Swapping side chains in an antibody against a DUF7079 family protein

The site on this DUF7079 family protein from Xanthomonadales posed a mixed chemical problem. Its helices and loops placed aromatic side chains among acidic ones, so a binder had to cover greasy rings without stranding nearby carboxylates away from water and hydrogen-bond partners.

Target sequence: MDARARMDLWEAFSDFFLDTELDEITFQHAARVVRRSGATRDEAEGVLWNEVFPVLYWNPQSVAGEWAGRPREWLVAHIRPSEGPARKVGPAWIVQEVEGCWEKVLEHLGSHA

Starting antibody Fv: VH: QVQLTESGPGLVAPSQSLSITCTVSGFPLSRSAMHWVRQPPGKGLEWLVVINTLGGPFYNSALKSRLSISKDNSKSQVFLKMNSLQTDDTAMYYCARGDIMDYWGQGTTLTVSS VL: DIELTQSPATLSVTPGDSVSLSCRASQSSEGDLHWYQQKSHESPRLLIKYASQSASGIPSRFSGSGSGTDFTLSINSVETEDFGMYFCQQAGTNTITFGGGTKLEIK

Predicted starting complex, target first:
């Protein structure tokens, strides 16, 4: 997976950490980005859990009075590539929330068995 | 402006149940984890429970058999129930917002006494 | 379960002194260690998150450091408004634990 595709995944997955209501458009968009990236499901899950999650679960994003979410430049400055199987390291209540987001992405991917 | 306000019965007899409510404003309850923390008079803080954005509860293991948490996102309210109260449950009860408790209510005092 | 040991239990200082408060965890938890201030008759206030990041609106005289199991809250030039209780807090996988607290009091 090339660097641009990885950054596209960072941006799509960052939306899971907004402090506003999430809807199916969020998860449909993330699924479309996963397909375009050429990443396998396991590779994309690794990007979510090993790269995006450790940075953003403690840096919540806000839409009120500011940009919706972090700009790409911020994500590139703070997120690092980290290869390997998904490593879910964090408080269980936060992990459960993000697992729910990922399951919704999988629902939009699941017709591609 | 983020606000959290606890309300409860104040005084309860031993063996009875506690029901307290946290009413919130200034943020969407559907996108915030919420905690309950208590503080006995002159003592430290004891975490009781968190309810996550999915409604998933995670309880302090020492107390989980007596605790129940729920919420109503449309009313911006979080509810804590504690059964089988004893005198050592006397404390200030706080609700707090977020994965890291960045906003706290003013607390509500519970006294468990005959 | 994680235990947090704070020391000293009480720290008596004169305004203008610089002080360090210790928090020791029984297990490492990847920097999920946070510090709270509680003044008399007030609710706790988040000071430092993730060992070293200032919370919003916290004066620069407060700083955090440490990793693994040993953590420090530093207050450079204590002001009269800083007296009160200080608690560390760590998130484990399925639990949250507070330390027993350090009381910062006027000498």
């Amino acid at each position: 997976m090339d660097a641009r595709a990885r950054m596209d995944l960072w941006e799509a997955f960052s939306d899971f950490f907004l402090d506003t209501e999430l809807d199916e458009i969020t998860f449909q968009h993330a699924a479309r980005v996963v397909r375009r990236s050429g990443a396998t499901r396991d590779e994309a899950e690794g990007v979510l859990w090993n790269e995006v999650f450790p940075v953003l679960y403690w840096n919540p994003q806000s839409v009120a009075g500011e940009w919706a979410g972090r700009p790409r430049e911020w994500l590139v400055a703070h997120i690092r590539p980290s290869e390997g199987p998904a490593r879910k390291v964090g408080p269980a209540w936060i992990v459960q929330e993000v697992e729910g987001c990922w399951e919704k992405v999988l629902e939009h991917l699941g017709s591609h068995a | 402006q983020v606000q959290l306000t606890e309300s409860g019965p104040g005084l309860v007899a031993p063996s009875q149940s506690l029901s307290i409510t946290c009413t919130v404003s200034g943020f969407p309850l559907s996108r915030s984890a919420m905690h309950w923390v208590r503080q006995p008079p002159g003592k430290g803080l004891e975490w009781l429970v968190v309810i996550n954005t999915l409604g998933g509860p995670f309880y302090n293991s020492a107390l989980k058999s007596r605790l129940s948490i729920s919420k109503d996102n449309s009313k911006s309210q979080v509810f804590l129930k504690m059964n089988s109260l004893q005198t050592d449950d006397t404390a200030m009860y706080y609700c707090a917002r977020g994965d890291i408790m960045d906003y706290w209510g003013q607390g509500t005092t519970l006294t468990v006494s005959s | 379960d994680i235990e947090l040991t704070q020391s000293p239990a009480t720290l008596s200082v004169t305004p203008g002194d610089s002080v360090s408060l210790s928090c020791r965890a029984s297990q490492s938890s990847e920097g999920d260690l946070h510090w709270y201030q509680q003044k008399s008759h007030e609710s706790p206030r988040l000071l430092i998150k993730y060992a070293s990041q200032s919370a919003s609106g916290i004066p620069s005289r407060f700083s955090g450091s440490g990793s693994g199991t040993d953590f420090t809250l530093s207050i450079n030039s204590v002001e009269t408004e800083d007296f009160g209780m200080y608690f560390c807090q760590q998130a484990g996988t399925n639990t949250i634990t507070f330390g027993g607290g350090t009381k910062l009091e006027i000498k």

Residues labelled heavy or light belong to the antibody, and all others to the target. Numbering runs sequentially along each chain, not by an antibody convention. Every structure and binding effect here was computed rather than measured. Each round was built on and compared with the best design so far, called the parent sequence.

Round 1. Carrying heavy L54R and heavy F58W in CDR-H2, the antibody was predicted to bind far worse than the parent sequence. Heavy L54 had lain against Q96 and E97, and heavy F58 against A92, W93 and Q96. The variant could not be placed reliably on the target. Two larger side chains may have crowded this helix, but neither was tested alone, and both were dropped.

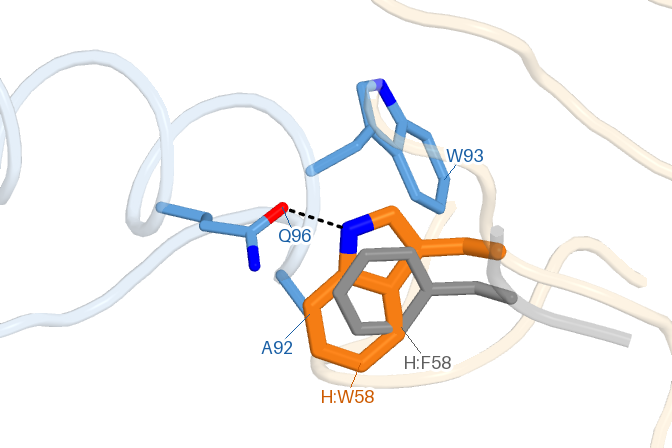
Heavy F58W beside A92, W93 and Q96, with the old side chain gray, the new one orange and target residues blue. Throughout, dashed lines are the polar contacts of just the one model drawn; some don't hold up in repeat predictions, and the text doesn't count them.

Round 2. Heavy A33Q in CDR-H1 left the predicted hold on the target tighter. Alanine had only grazed E97, whereas glutamine hydrogen-bonded to it and packed against I94. Heavy D99 also gained a hydrogen bond to W93 and no longer sat close to the like charge of E97. A longer, neutral donor apparently suited this acidic spot, and the swap joined the parent sequence.

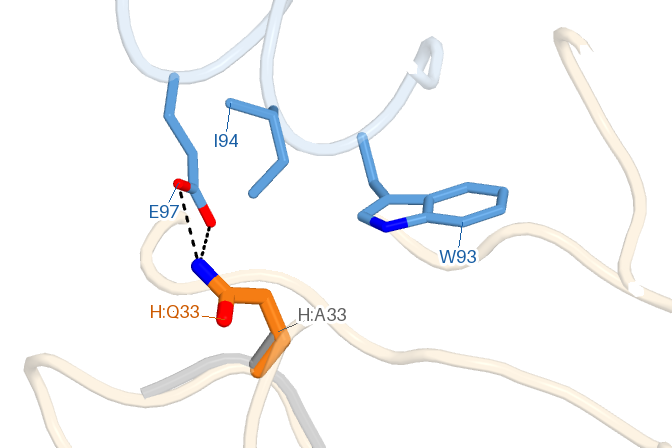
Heavy A33Q with target W93, I94 and E97.

Round 3. When light G92W and light N94W entered CDR-L3, the computed verdict was severe impairment. Light G92 had brushed P91 and W93, and light N94 had brushed A92 and W93. No dependable pose emerged with the tryptophans, perhaps because the loop lacked room for the rings or needed glycine's flexibility. Neither was kept.

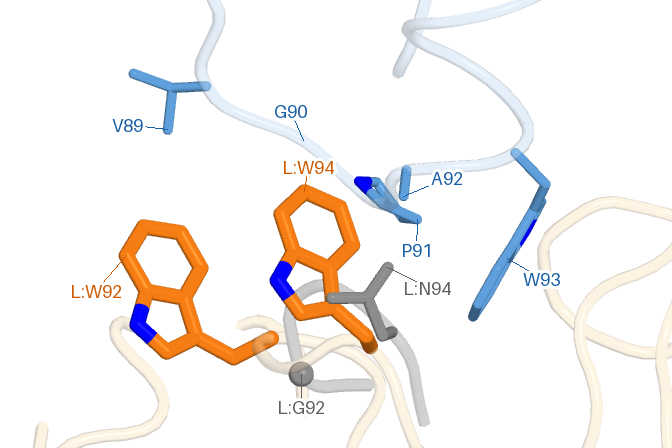
Light G92W and light N94W, laid onto the earlier pose, near target V89 through W93.

Round 4. The mutant with heavy P28L and heavy M34V, both in CDR-H1, was predicted to be affinity-enhancing. Proline had scarcely reached D19, while leucine rested against T20 and E21, presumably covering their nonpolar carbons. Heavy position 34 had no steady target contact before or after. The new packing offered an explanation, though an indirect effect of valine remained possible. Both swaps were carried forward.

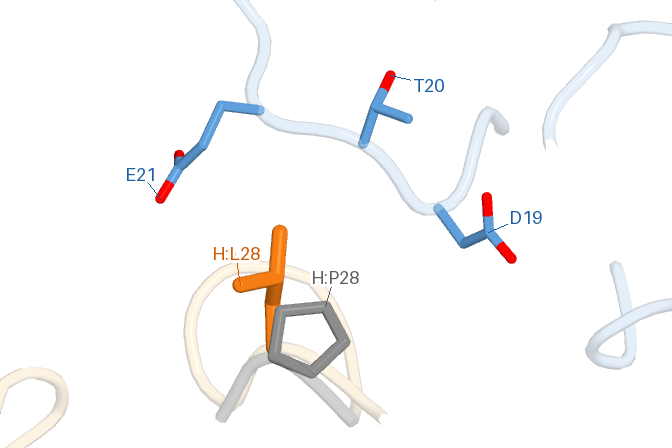
Heavy P28L with target D19, T20 and E21.

Round 5. With heavy L54I and light E30F, the modelled interface was likely far worse than that of the parent sequence. Heavy L54 had packed against Q96 and E97, while light E30, in CDR-L1, had made no lasting contact. The variant had no trustworthy pose. Isoleucine branches nearer the backbone than leucine and may have fitted poorly, but the pairing left the cause open. It was discarded.

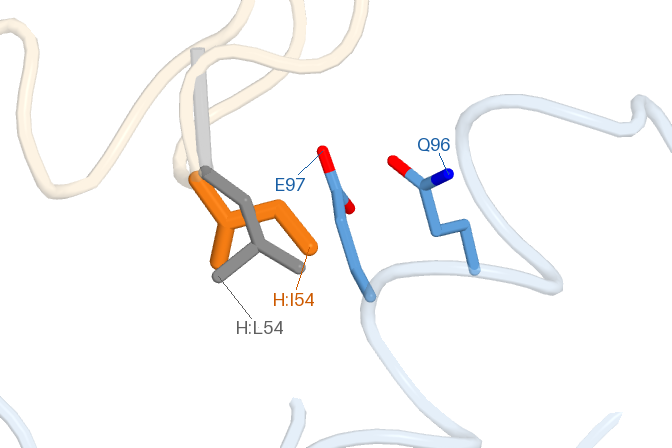
Heavy L54I, laid onto the earlier pose, beside target Q96 and E97.

Round 6. Heavy F58Y with light T93D was predicted to be strongly affinity-reducing. Heavy F58 had covered A92, W93 and Q96, and light T93 had formed a backbone-to-backbone hydrogen bond with A92. The variant found no convincing placement. Aspartate has the same backbone groups, but its charge could have been costly so near the target. The two effects were inseparable here, and the parent sequence stood.

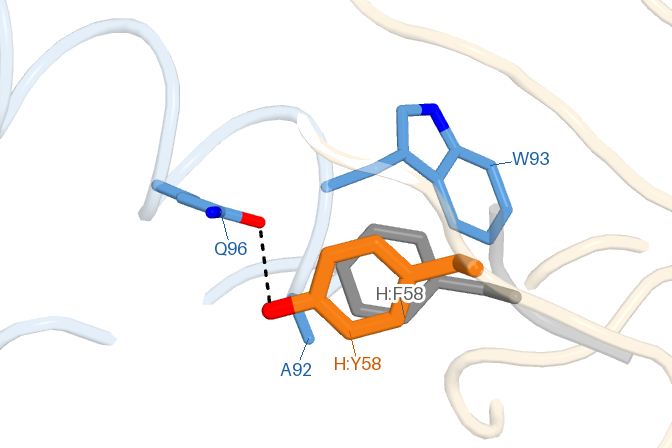
Heavy F58Y with target A92, W93 and Q96.

Round 7. Bearing heavy F58Y and heavy I100T, the antibody was expected to bind far more weakly. Beyond the ring contacts of heavy F58, the pair disturbed only a faint touch between heavy I100, in CDR-H3, and W58. No reliable complex was obtained. Threonine might have unsettled the loop by replacing a hydrophobic residue, though the contacts could not show this. Neither swap was retained.

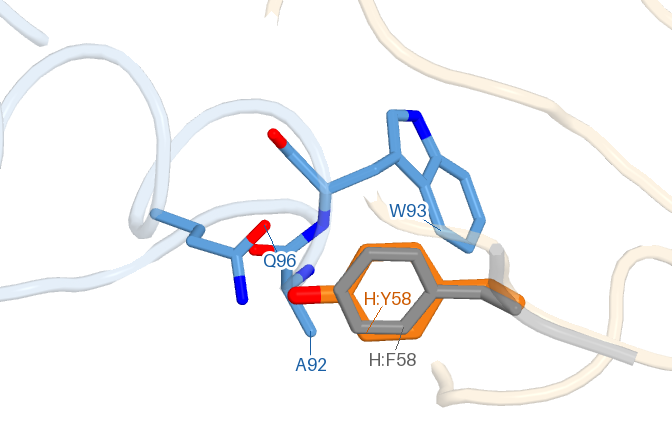
Heavy F58Y, laid onto the earlier pose, near target A92, W93 and Q96.

Round 8. Heavy N52S left the predicted grip much looser. This CDR-H2 asparagine had hydrogen-bonded to Q96 and the backbone of W93 while packing against W93 and E97. With serine, the pose became uncertain. Because the swap came alone, the loss belonged to this position: a short hydroxyl probably could not span the partners that an amide reached. Asparagine stayed.

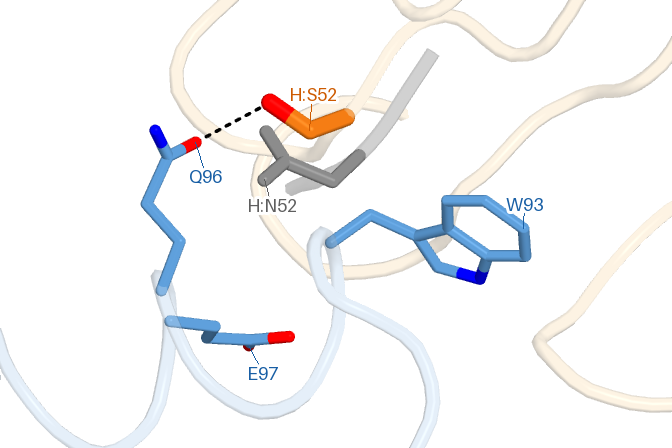
Heavy N52S with target W93, Q96 and E97.

Round 9. For heavy Q33E with heavy F58Y, the computed verdict was a large impairment. Heavy Q33 had packed against I94 and hydrogen-bonded to E97, and heavy F58 had lain along the same helix. No credible pose remained. Glutamate kept glutamine's shape but replaced a donor with a negative charge, so repulsion from E97 was a plausible, unisolated cause. The pair was dropped.

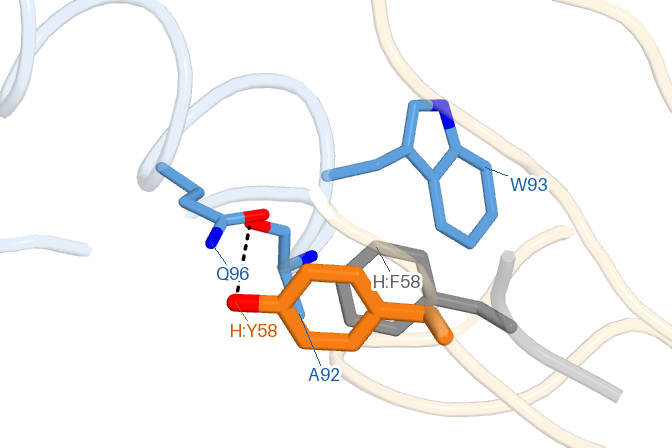
Heavy F58Y beside target A92, W93 and Q96.

Round 10. The mutant combining heavy R31E with the framework swap light K49R was classed as sharply reducing predicted affinity. Heavy R31 had hydrogen-bonded to the backbones of F16, L18 and T20 and packed along D19 through L22. Light K49 had merely skimmed W58. The variant could not be positioned with confidence. Charge reversal was the likelier cause, since glutamate cannot donate to backbone carbonyls and would face an acidic loop. Both swaps were rejected.

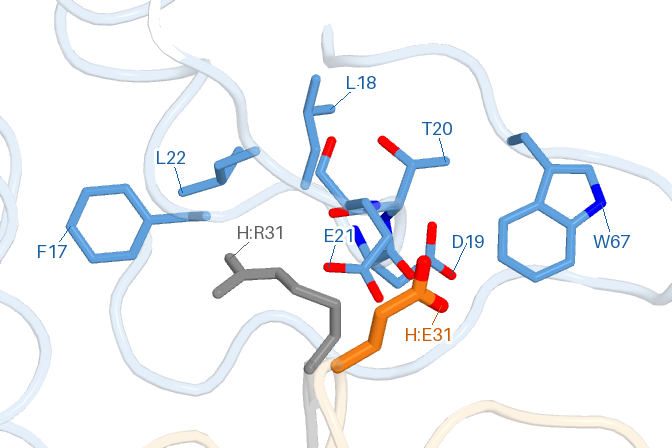
Heavy R31E, laid onto the earlier pose, with target F17 through L22 and W67.

Round 11. With heavy L28F and light T93N, the predicted interface was likely much poorer than that of the parent sequence. Phenylalanine lost the packing leucine had made with T20 and E21, while asparagine kept the backbone hydrogen bond to A92. Heavy R31 also lost its bond to F16, and heavy L54 its packing against Q96. These heavy-chain losses suggested an ill-fitting ring, without clearing the light swap. Neither was kept.

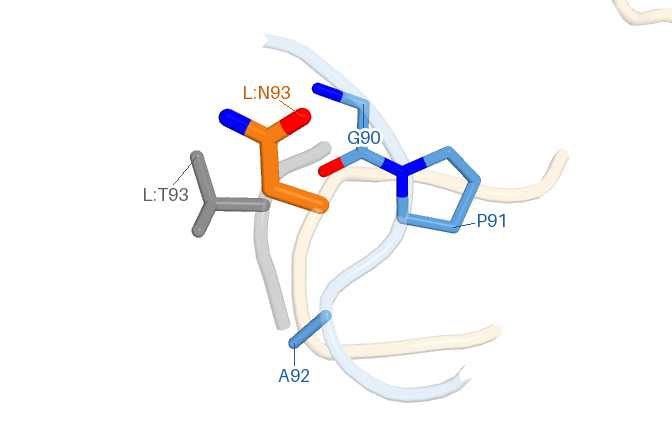
Light T93N with target G90, P91 and A92.

Round 12. Heavy G26E, heavy S30A, light D32E and light T95S were together predicted to be affinity-reducing. Alanine removed the heavy S30 hydrogen bond to E21, and heavy L28 slipped off T20. The longer light E32 hydrogen-bonded to Y57, which aspartate had only grazed in the parent sequence. Heavy position 26 still lacked steady contact, and light position 95 still brushed W93. The losses around E21 may have outweighed the new bond, and all four swaps were discarded.

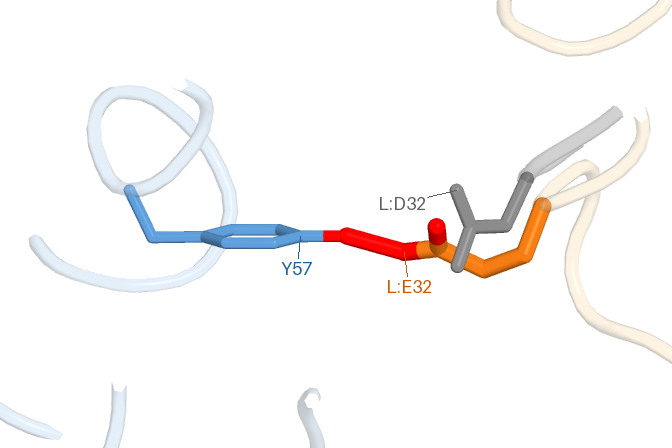
Light D32E with target Y57.

Round 13. Carrying heavy R97L and light N94G, the antibody was modelled as binding far worse. Heavy R97, at the base of CDR-H3, had made no steady target contact, and light N94 had only skimmed A92 and W93. Such sparse contacts did not explain why no reliable pose was found, although either swap might have altered a loop's shape. The parent sequence was unchanged.

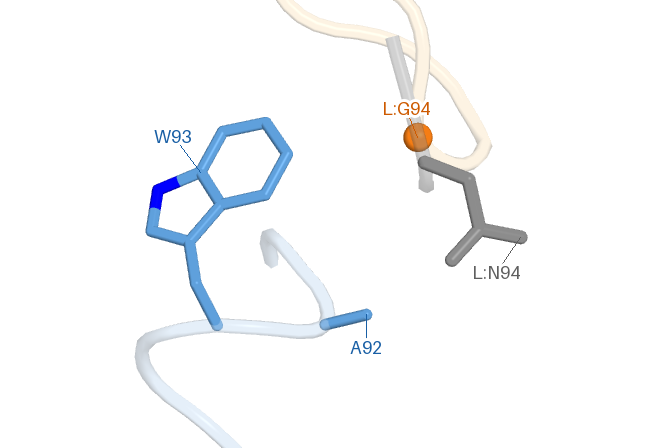
Light N94G, laid onto the earlier pose, near target A92 and W93.

Round 14. Heavy T53I left the computed hold far looser. This CDR-H2 threonine had packed against E97 and hydrogen-bonded to it through both backbone and side chain. Isoleucine gave no dependable pose. It retained the branching but traded the hydroxyl for hydrocarbon, probably crowding the carboxylate while depriving it of a partner. Threonine was kept.

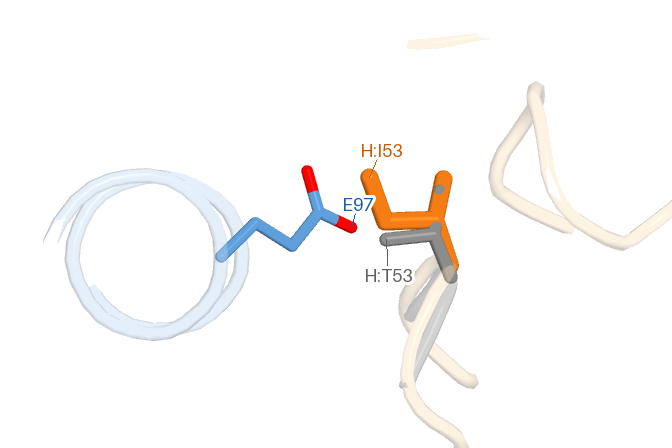
Heavy T53I, laid onto the earlier pose, beside target E97.

Round 15. When heavy F58Y and heavy D99N were introduced, the predicted verdict was improvement. Tyrosine preserved the packing against A92 and W93 and now hydrogen-bonded to Q96. In CDR-H3, asparagine kept aspartate's bond to W93 and packing against I94, while removing a negative charge facing an acidic target. Both were carried forward. Heavy F58Y had accompanied losses in rounds 6, 7 and 9, so either its partners there were responsible or it needed heavy D99N.

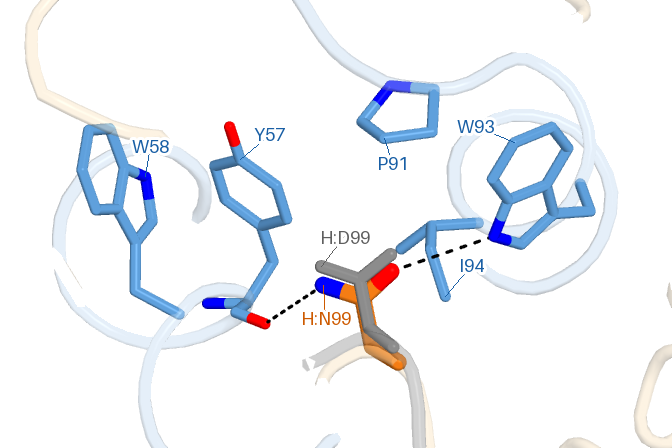
Heavy D99N with target Y57, W58, P91, W93 and I94.

Round 16. The mutant with heavy S32N, light E30F, light L33F and light N94D was predicted to be affinity-enhancing. Light E30 had by then just brushed W58, whereas phenylalanine packed across V89, G90 and P91, a nonpolar stretch suited to a ring. Light Y50 gained a hydrogen bond to the backbone of Y57. Heavy position 32 and light position 33 still made no steady contact, and light position 94 still grazed A92 and W93. All four were kept, though none could be credited alone. Light E30F's presence here also shifted suspicion for round 5 toward heavy L54I.

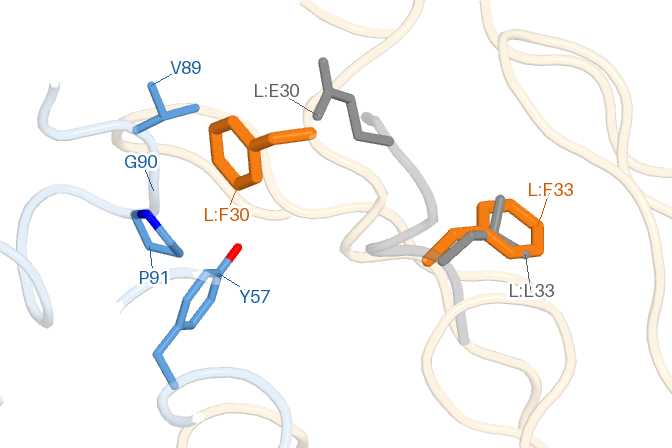
Light E30F and light L33F with target Y57, V89, G90 and P91.

The round 16 design was the best overall, with a confidently modelled interface and predicted binding far better than at the start.

Final antibody Fv: VH: QVQLTESGPGLVAPSQSLSITCTVSGFLLSRNQVHWVRQPPGKGLEWLVVINTLGGPYYNSALKSRLSISKDNSKSQVFLKMNSLQTDDTAMYYCARGNIMDYWGQGTTLTVSS VL: DIELTQSPATLSVTPGDSVSLSCRASQSSFGDFHWYQQKSHESPRLLIKYASQSASGIPSRFSGSGSGTDFTLSINSVETEDFGMYFCQQAGTDTITFGGGTKLEIK

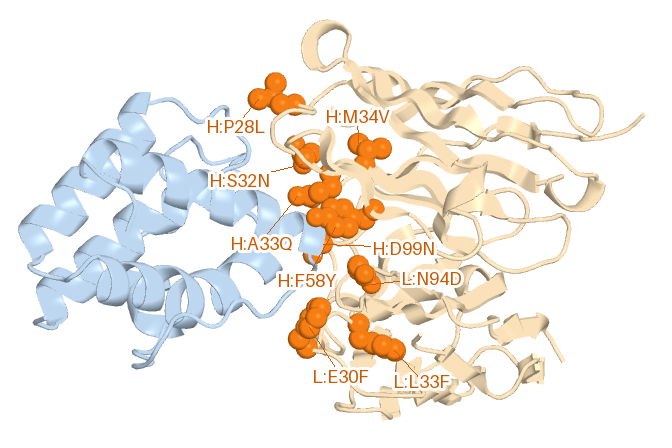
The whole final complex, with the target pale blue, the antibody pale orange and side chains that differ from the start as orange spheres.

The predictions favored neutral hydrogen-bonding side chains along the helix bearing W93, Q96 and E97. Single swaps gave the firmest evidence, supporting glutamine at heavy 33, asparagine at heavy 52 and threonine at heavy 53. Heavy Y58 and heavy N99 fitted the same pattern as a pair. Nonpolar cover came from heavy V50 and light I96 on W93 and from heavy L54 on Q96 and E97, while light T93 held A92 through its backbone.

At the acidic loop, the predictions favored arginine at heavy 31 to bond with the target backbone, serine at heavy 30 for E21, and leucine at heavy 28 for packing. On the light chain, the best design used aromatic rings, with light F30 over V89 through P91 and light Y50 against Y57 and W58.

The predictions disfavored shortening heavy N52 or replacing the hydroxyl of heavy T53 with hydrocarbon. Less certainly, because the swaps came in groups, they argued against acids at heavy 31, heavy 33 and light 93, replacements for heavy L54, and oversized rings at heavy 28, at heavy 58 or in CDR-L3.